The target was the cobalamin biosynthesis protein CbiX from Streptosporangiales, possibly a single domain of it.

Target sequence: MTGDRAVLAVGGHESLAAGTGGIRDPGRGLRTALGEHARAVVVPMTLGRDPGTARAAAQTLAWAARDRRPGDLLLAPPLGTVTHLVGWIRAAVVRAVPGADFRGAVLLVARAADPEADAELFKVARLVRRYLPVRWVEVALAGGDPDVAEGVERCRRLGAGEVVLVPASLVPLRPCSPADRAAGPLLGRAALAALVRERAAEAERRWRRGHDDGLASAPNHGHGHGHGHGHGGEGEPRHHDDFSEFIGMEPGEGAAHGRLHVRGG

Starting binder sequence: METKKEELRRILREELKEHSSLSDEQIDEIDDEDQLIVLWTGVYSEKVDDEKGFQEMFRFQKELFDLLIEAKEE

Folding the sequences together gives this model.
């Protein structure tokens, strides 16, 4: 018996809210989805500042795998690392500020999270700034300190004639006022869908080549696993967005249903 | 005769096919040069493990966007 694996996206603070676009929380939301699919590959929608999402997903998968065959459930590599994030933020800045005569500030925006994730954003900002023609790069934390409005105000009080908001996560931005601009999303719809499919395919290649289900490499959930099974964790509530449309574009079972359903190789 | 946009797209697709784990089908489905540059950035970033690597990635990334701007203006 074989069947293609469903591709399930899980997210945290670096993605749109759980339930948006088929993104699920890595606990209860993922557990519920795993009850609907005998075989699955899980892709963490993270960009290097949220190791907890992959960790939680691994715990949930390990718990669900107790009742499955080896290889039925795989954990994919995350969508990106901090290095990907830096590169994609720089691409967004270059696209939004193409001329060398820009005299404003770039404000990198992400949702406030735990102190370690927040601190990592400042490191990202430093790396982004290093070789930009724009030398004024600041950080704002939606729901944190400085929040986006305060971040913009600080830039203006220090002399910025224009503030360009650039997303530092998968969450798209809107301008705060007519005097501000927001750069487009880090990943367009097609690029995002391609990357999710590639991460799922990589997980399947790792399984085929060495029976690596990705659970042994997940951060710090050790419970009696060999190459694939351990104990899962608790779930969180869900939210929704458009992401399922990209994932549902993969060929295979379930595409007509409009559910989050992507096949691996 | 290719336009500059078509040439840039072809070069980016060839680079992605050679250096990434993306399938040829996934790459060929993407027509937007901006998104191809973003995918290229992701592939290149996997090679970056020090400050020199970031410096090179940024230089190439900027060159690609400069070419795209030229291609769009023609």
């Amino acid at each position: 018996m074989t069947g293609d694996r469903a591709v399930l996206a899980v997210g945290g603070h670096e993605s749109l809210a759980a339930g948006t676009g088929g993104i699920r929380d890595p606990g209860r939301g993922l557990r519920t989805a795993l009850g609907e699919h005998a075989r699955a590959v899980v892709v963490p929608m993270t960009l290097g500042r949220d190791p907890g999402t992959a960790r939680a997903a691994a715990q949930t998968l390990a718990w669900a795998a107790r009742d499955r065959r080896p290889g039925d459930l795989l954990l994919a590599p995350p969508l990106g690392t901090v290095t990907h994030l830096v590169g994609w933020i720089r691409a967004a800045v270059v696209r939004a500020v193409p001329g060398a005569d820009f005299r404003g500030a770039v404000l990198l925006v992400a949702r406030a999270a735990d102190p370690e994730a927040d601190a990592e954003l400042f490191k990202v900002a430093r790396l982004v700034r290093r070789y930009l023609p724009v030398r004024w790069v600041e950080v704002a934390l939606a729901g944190g300190d400085p929040d986006v409005a305060e971040g913009v105000e600080r830039c203006r009080r220090l002399g910025a004639g224009e503030v360009v908001l650039v997303p530092a996560s998968l969450v798209p931005l809107r301008p705060c006022s007519p005097a501000d601009r927001a750069a487009g999303p880090l990943l367009g719809r097609a690029a995002l869908a391609a990357l999710v499919r590639e991460r799922a395919a990589e997980a399947e290649r790792r399984w085929r080549r060495g029976h690596d289900d990705g659970l042994a490499s997940a951060p710090n959930h050790g419970h009696g696993h060999g190459h694939g099974h351990g104990h899962g964790g608790e779930g969180e509530p869900r939210h929704h967005d458009d992401f399922s449309e990209f994932i549902g574009m993969e060929p295979g079972e379930g595409a007509a249903h409009g559910r989050l359903h992507v096949r691996g190789g | 005769m290719e336009t500059k946009k078509e040439e840039l797209r072809r070069i980016l697709r060839e680079e992605l096919k050679e250096h990434s784990s993306l399938s040829d089908e996934q790459i060929d489905e993407i027509d937007d040069e901006d998104q191809l540059i973003v995918l290229w950035t992701g592939v290149y970033s996997e090679k970056v493990d020090d400050e020199k690597g970031f410096q090179e990635m940024f230089r190439f990334q900027k060159e690609l966007f400069d070419l795209l701007i030229e291609a769009k203006e023609e």

All structures and binding outcomes described here were computed, and none was measured.

## Trial 1: Position 65

F65L was predicted to improve binding over the starting design and became the template, the design on which further mutations were made. In the binder's fourth helix, Phe65 had rested against target Ala91 and Val94. Leucine kept both contacts and added Arg90 as the binder shifted, suggesting that a smaller, branched side chain fitted this helical surface better.

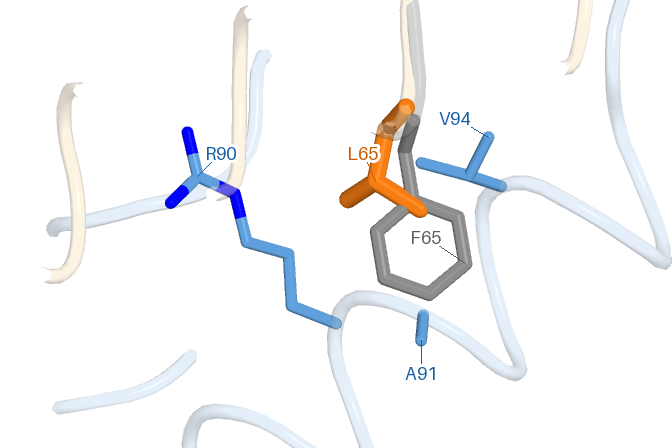
F65L beside target Arg90, Ala91 and Val94, with the old binder overlaid on the new pose, the old side chain gray, the new one orange and target residues blue. Here and below, any dashes link polar atoms that lie close in one sampled model; the text counts only contacts that most of the models share.

## Trial 2: Position 26

For Q26E, computed binding was essentially unaltered. Gln26, in the binder's second helix, had only grazed target Arg197, whereas glutamate formed a salt bridge with it. Surface ion pairs often barely repay the cost of shedding water, which may explain the result. The template was retained.

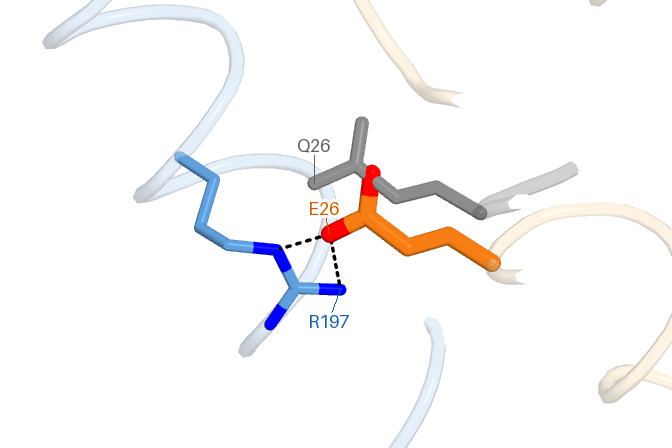
Q26E with target Arg197.

## Trial 3: Position 61

The predicted effect of Q61E on binding was detrimental, and it was discarded. Gln61, in the fourth helix, had hydrogen-bonded to target Arg90 and the backbone of Gly87. Glutamate made a salt bridge with Arg90 but lost Gly87. An amide can both donate and accept hydrogen bonds, whereas a carboxylate only accepts, so the missing donor probably mattered.

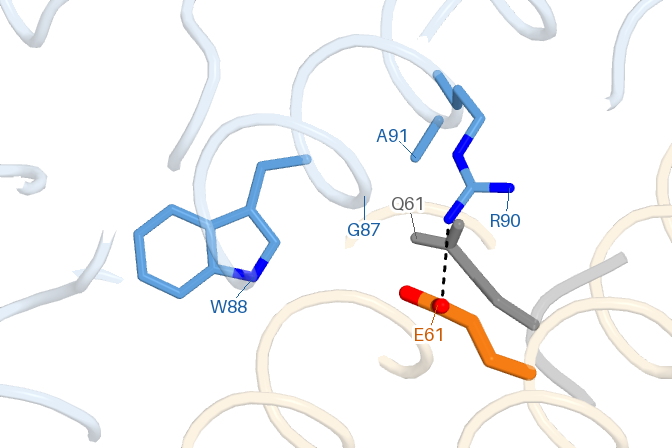
Q61E with target Gly87, Trp88, Arg90 and Ala91.

## Trial 4: Positions 46, 48, 51 and 58

The predicted affinity of E46T+V48K+E51I+F58Q stayed about level with the template, which was kept. Binder Gln58 gave up phenylalanine's packing on target Thr83 and Val86 but gained a hydrogen bond to Arg90. Thr46 lost both a salt bridge to target Arg199 and unfavorable proximity to Glu198 and Glu202. Lys48 and Ile51 made no lasting contact. Gains and losses may have cancelled.

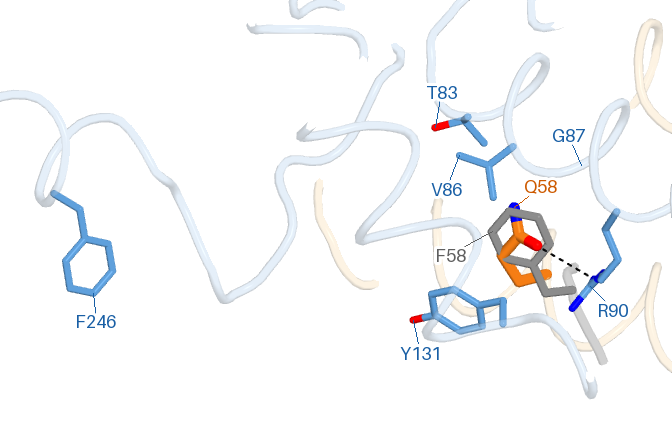
F58Q with target Thr83, Val86, Arg90 and Tyr131.

## Trial 5: Positions 26, 38 and 54

Q26E+V38D+F54R strengthened predicted binding and became the template. In the binder's third helix, Asp38 preserved valine's contacts with target Trp88 and Leu187 and added a salt bridge to Arg95. Glu26 again paired with target Arg197, while Arg54 kept phenylalanine's contact with Thr83 but lost Phe246. Since Q26E alone had been neutral, the gain probably involved the other mutations, whose contributions could not be separated.

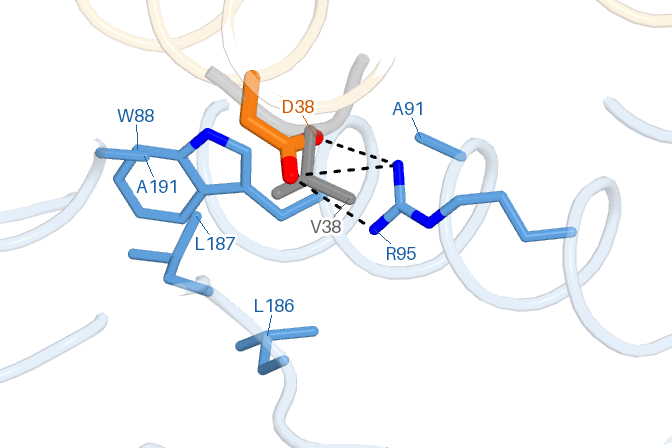
V38D with target Trp88, Arg95 and Leu187.

## Trial 6: Positions 38, 58, 69 and 70

Computed binding for D38L+F58M+I69G+E70N was little changed, and the template stood. Binder Leu38 still lay against target Trp88 and Leu187 but could not pair with Arg95. Met58 covered much the same surface as phenylalanine, Gly69 lost isoleucine's contact with target Val94, and position 70 stayed clear. The Arg95 salt bridge thus appeared dispensable in this combination.

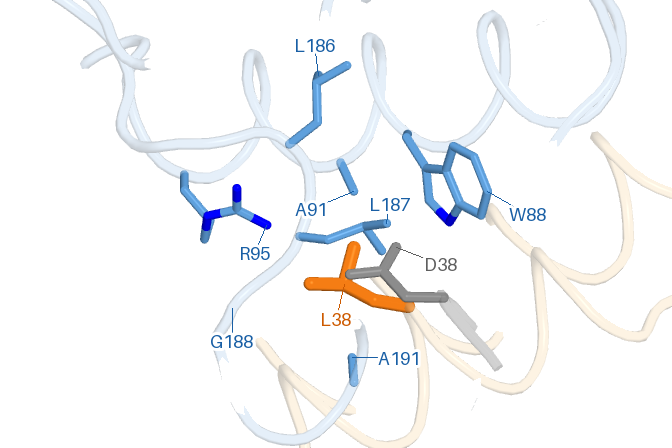
D38L with target Trp88, Arg95 and Leu187.

## Trial 7: Positions 52, 61 and 62

The modelled effect of K52Q+Q61L+K62L on binding was unfavorable, so the set was dropped. Binder Leu61 still touched target Gly87 but could form neither of glutamine's hydrogen bonds, and Phe58 and Leu65 lost contacts with Arg90. Positions 52 and 62 had contributed little contact, making position 61 the likeliest cause.

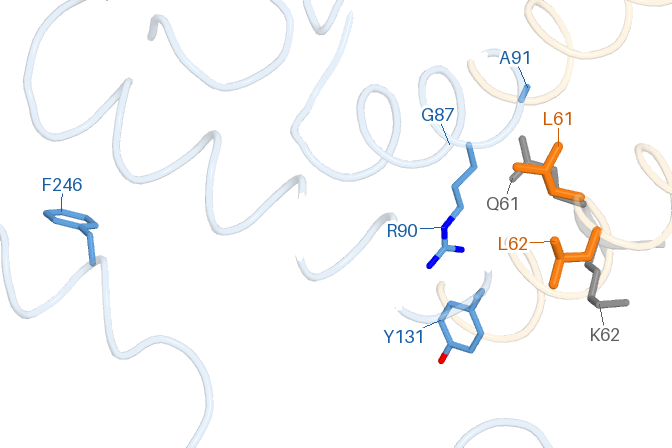
Q61L+K62L with target Gly87, Arg90 and Ala91.

## Trial 8: Position 51

The E51A variant's expected affinity remained close to that of the template, which was retained. Glu51, early in the binder's fourth helix, had hydrogen-bonded to target Tyr131, while alanine touched Glu245 in a shifted pose. That hydrogen bond seemed replaceable.

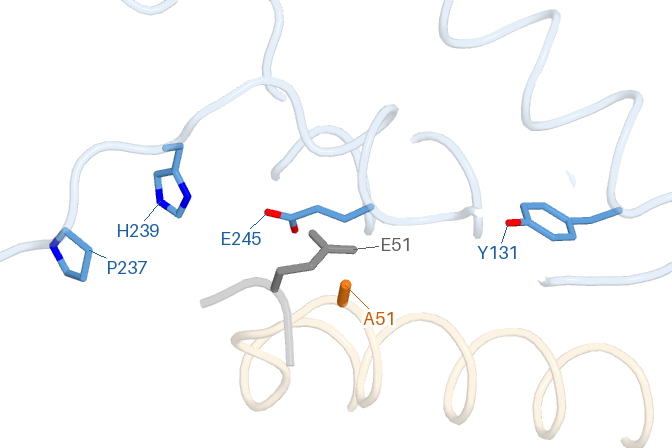
E51A with target Tyr131 and Glu245.

## Trial 9: Positions 24, 38, 55 and 61

D24E+D38I+Q55E+Q61M weakened predicted binding sharply and was not kept. Binder Met61 lacked the hydrogen bonds to target Gly87 and Arg90. Ile38 gained contact with target Ala91 but lost the backbone hydrogen bond with Trp88 and the Arg95 salt bridge, while binder Thr41 and Gly42 also lost contacts. Positions 24 and 55 were peripheral. Removing polar anchors from two helices at once may have unseated the binder.

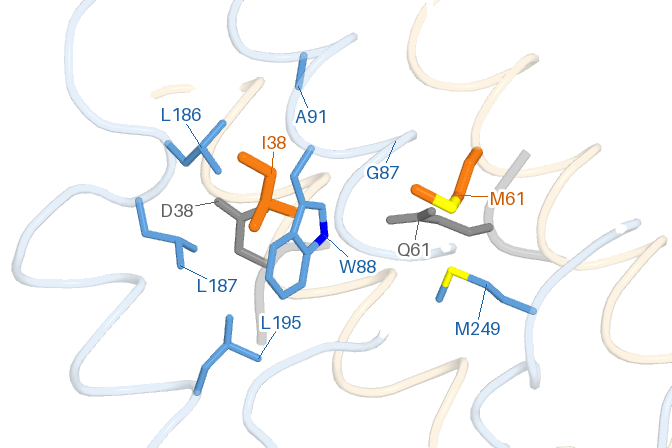
D38I+Q61M with target Gly87, Trp88, Ala91 and Leu187.

## Trial 10: Positions 38, 41, 61 and 69

For D38Y+T41S+Q61M+I69Q, computed binding was much weaker, and the template stayed. Binder Tyr38 lost the salt bridge but reached farther, to target Ala91, Leu186 and the Ala92 backbone. Ser41 exchanged threonine's packing on target Gly87 and Trp88 for a hydrogen bond to Trp88, and Gln69 still touched Val94. Met61 again lacked glutamine's hydrogen bonds, a loss that tyrosine's broader contact apparently could not offset.

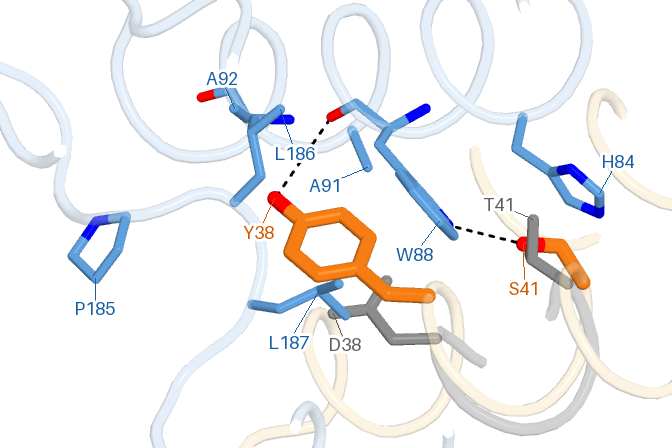
D38Y+T41S with target Trp88, Ala91, Ala92 and Leu186.

## Trial 11: Positions 46, 52 and 68

The predicted effect of E46P+K52L+L68F was roughly neutral, leaving the template in place. Binder Pro46 abandoned glutamate's bonds with target His84 and Arg199 but escaped the like charge of Glu202. Phe68 packed against target Arg95, which leucine had only brushed, and position 52 remained out of contact. These changes may have offset one another.

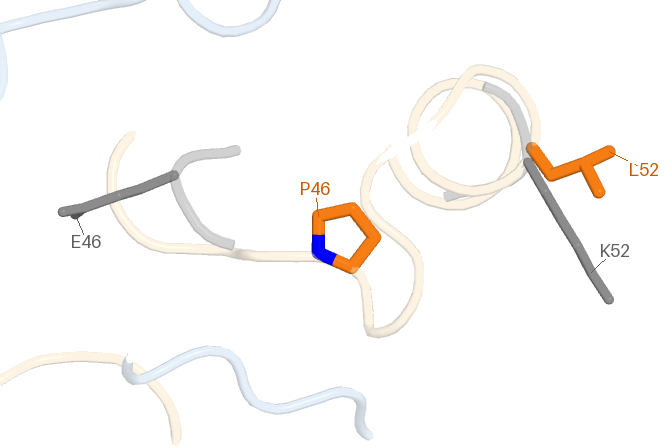
E46P+K52L, with the old binder overlaid on the new pose and no target residue near enough to draw.

## Trial 12: Position 50

The D50E variant's predicted affinity fell below that of the template, and it was set aside. Asp50, in the loop before the binder's fourth helix, had made no stable target contact. The longer glutamate approached target Asp242, and binder Ser45 and Glu46 lost contacts with His84. Charge repulsion was a plausible cause.

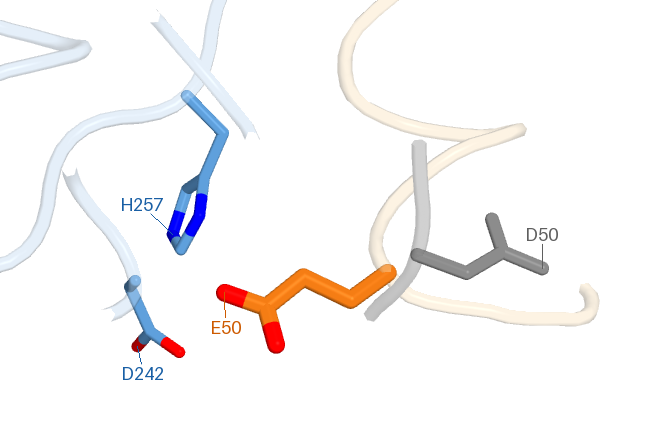
D50E with target Asp242 and His257, the old binder overlaid on the new pose.

## Trial 13: Positions 9, 45, 46 and 68

R9K+S45A+E46Q+L68Y improved predicted binding and became the template. At the end of the binder's third helix, Gln46 packed against and hydrogen-bonded to target His84 and Arg199, without glutamate's repulsion from Glu202. Tyr68 lay against target Val94 and Arg95, extending the fourth helix's footprint. Ala45 kept serine's contact with His84, and Lys9 made none. Positions 46 and 68 were the likeliest contributors, though neither was isolated.

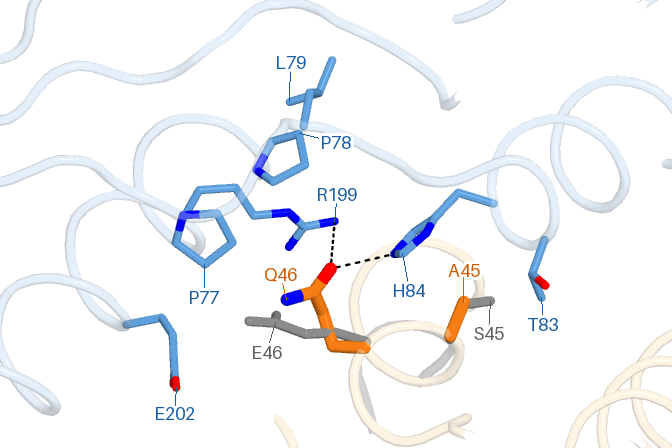
S45A+E46Q with target His84, Arg199 and Glu202.

## Trial 14: Positions 34, 35, 55 and 58

Computed binding for D34P+Q35R+Q55I+F58P was weaker, and the set was dropped. Of phenylalanine's target partners, Thr83, Val86, Arg90 and Tyr131, binder Pro58 kept only Tyr131. Proline also lacks the amide hydrogen needed within a helix, so it may have distorted this segment. Binder Pro34 and Arg35 preserved the existing contacts, and Ile55 lost only glancing ones.

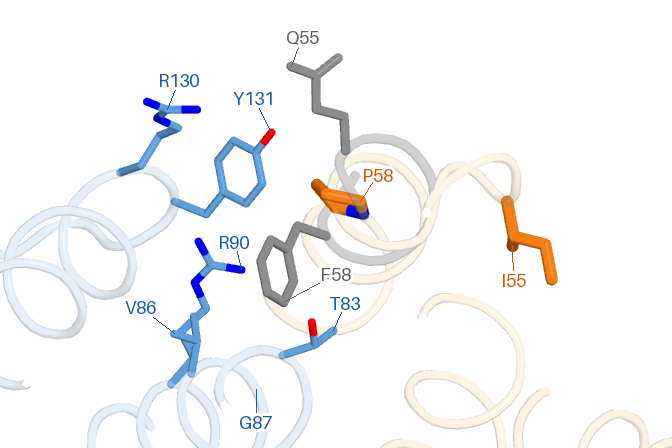
Q55I+F58P with target Thr83, Val86, Arg90 and Tyr131.

## Trial 15: Positions 20, 34, 39 and 62

The predicted effect of S20A+D34R+L39D+K62E was strongly detrimental, and the template was kept. Leu39, in the binder's third helix, had packed against target Ala194 and Leu195, a nonpolar patch that aspartate scarcely reached. Arg34 brought positive charge next to target Arg95. Positions 20 and 62 had been marginal, although binder Ser21 lost its hydrogen bonds with target Glu198. Lost hydrophobic packing and added repulsion probably acted together.

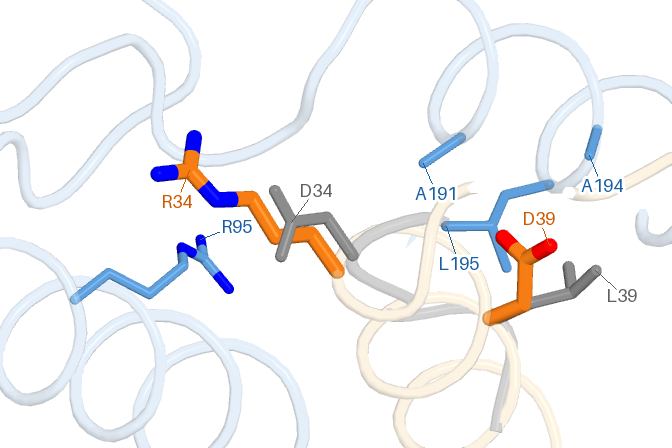
D34R+L39D with target Arg95, Ala194 and Leu195, the old binder overlaid on the new pose.

## Trial 16: Positions 55, 62 and 65

The Q55N+K62R+L65I variant's modelled affinity was about level with the template, which remained unchanged. Binder Ile65 kept target Val94 but lost Arg90 and Ala91, while Arg62 reached Pro133 and Asn55 only skimmed Tyr131. The new contact may have compensated for the reduced packing.

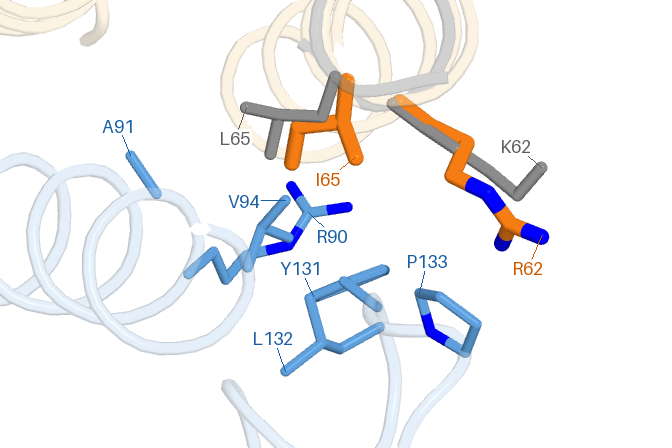
K62R+L65I with target Arg90, Ala91, Val94 and Pro133.

## Trial 17: Positions 35, 39, 58 and 62

Q35R+L39I+F58Y+K62N left predicted binding about steady and was not adopted. Binder Tyr58 retained most of phenylalanine's packing and hydrogen-bonded to the backbone of target Thr83, while Asn62 bonded to Arg90. Ile39 traded target Leu195 for Ala191, and Arg35 stayed against Ala190 and Ala191. The added hydrogen bonds brought no evident net benefit.

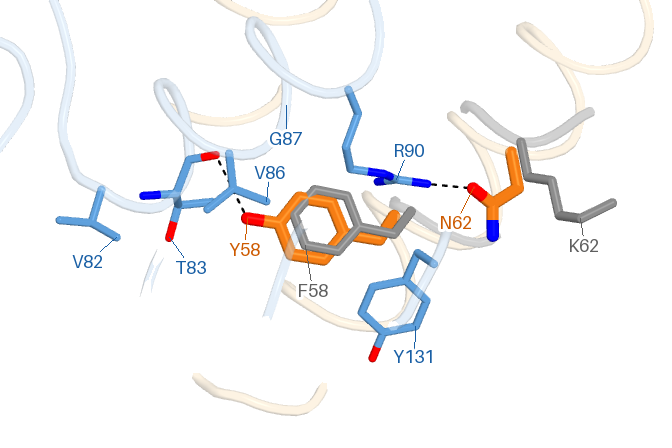
F58Y+K62N with target Thr83, Val86, Arg90 and Tyr131.

## The final design

The best design was the template from trial 13, carrying R9K+Q26E+V38D+S45A+E46Q+F54R+F65L+L68Y. It was predicted to bind far better than the starting design, with a confidently modelled interface.

Final binder sequence: METKKEELKRILREELKEHSSLSDEEIDEIDDEDQLIDLWTGVYAQKVDDEKGRQEMFRFQKELLDLYIEAKEE

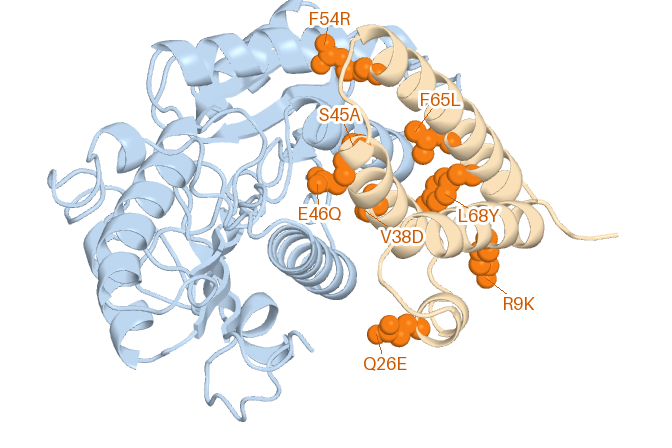
The final complex, with the target pale blue, the binder pale orange and side chains that differ from the start shown as orange spheres.

## What the target favored

The predictions favored a binder whose third and fourth helices covered the target helix from Thr83 to Arg95, with the third also reaching Leu187 to Arg199. Binder Gln61 was the clearest requirement: its amide linked target Gly87 and Arg90, and every variant replacing it fared worse.

Around that anchor, the models favored leucine over phenylalanine at binder position 65, an aliphatic residue at 39 near target Ala194, and a sizeable side chain at 58, where phenylalanine, tyrosine, methionine and glutamine were all tolerated. The best design also placed Thr41 and Asp38 against target Trp88, a neutral amide at 46 between His84 and Arg199, and an aromatic ring at 68 against Val94 and Arg95. Support for these choices came only from combined mutations.

The predictions argued against glutamate at binder position 50 and, less directly, against proline at 58, a carboxylate at 39 and positive charge at 34 beside target Arg95. An added salt bridge or hydrogen bond did not by itself ensure tighter predicted binding.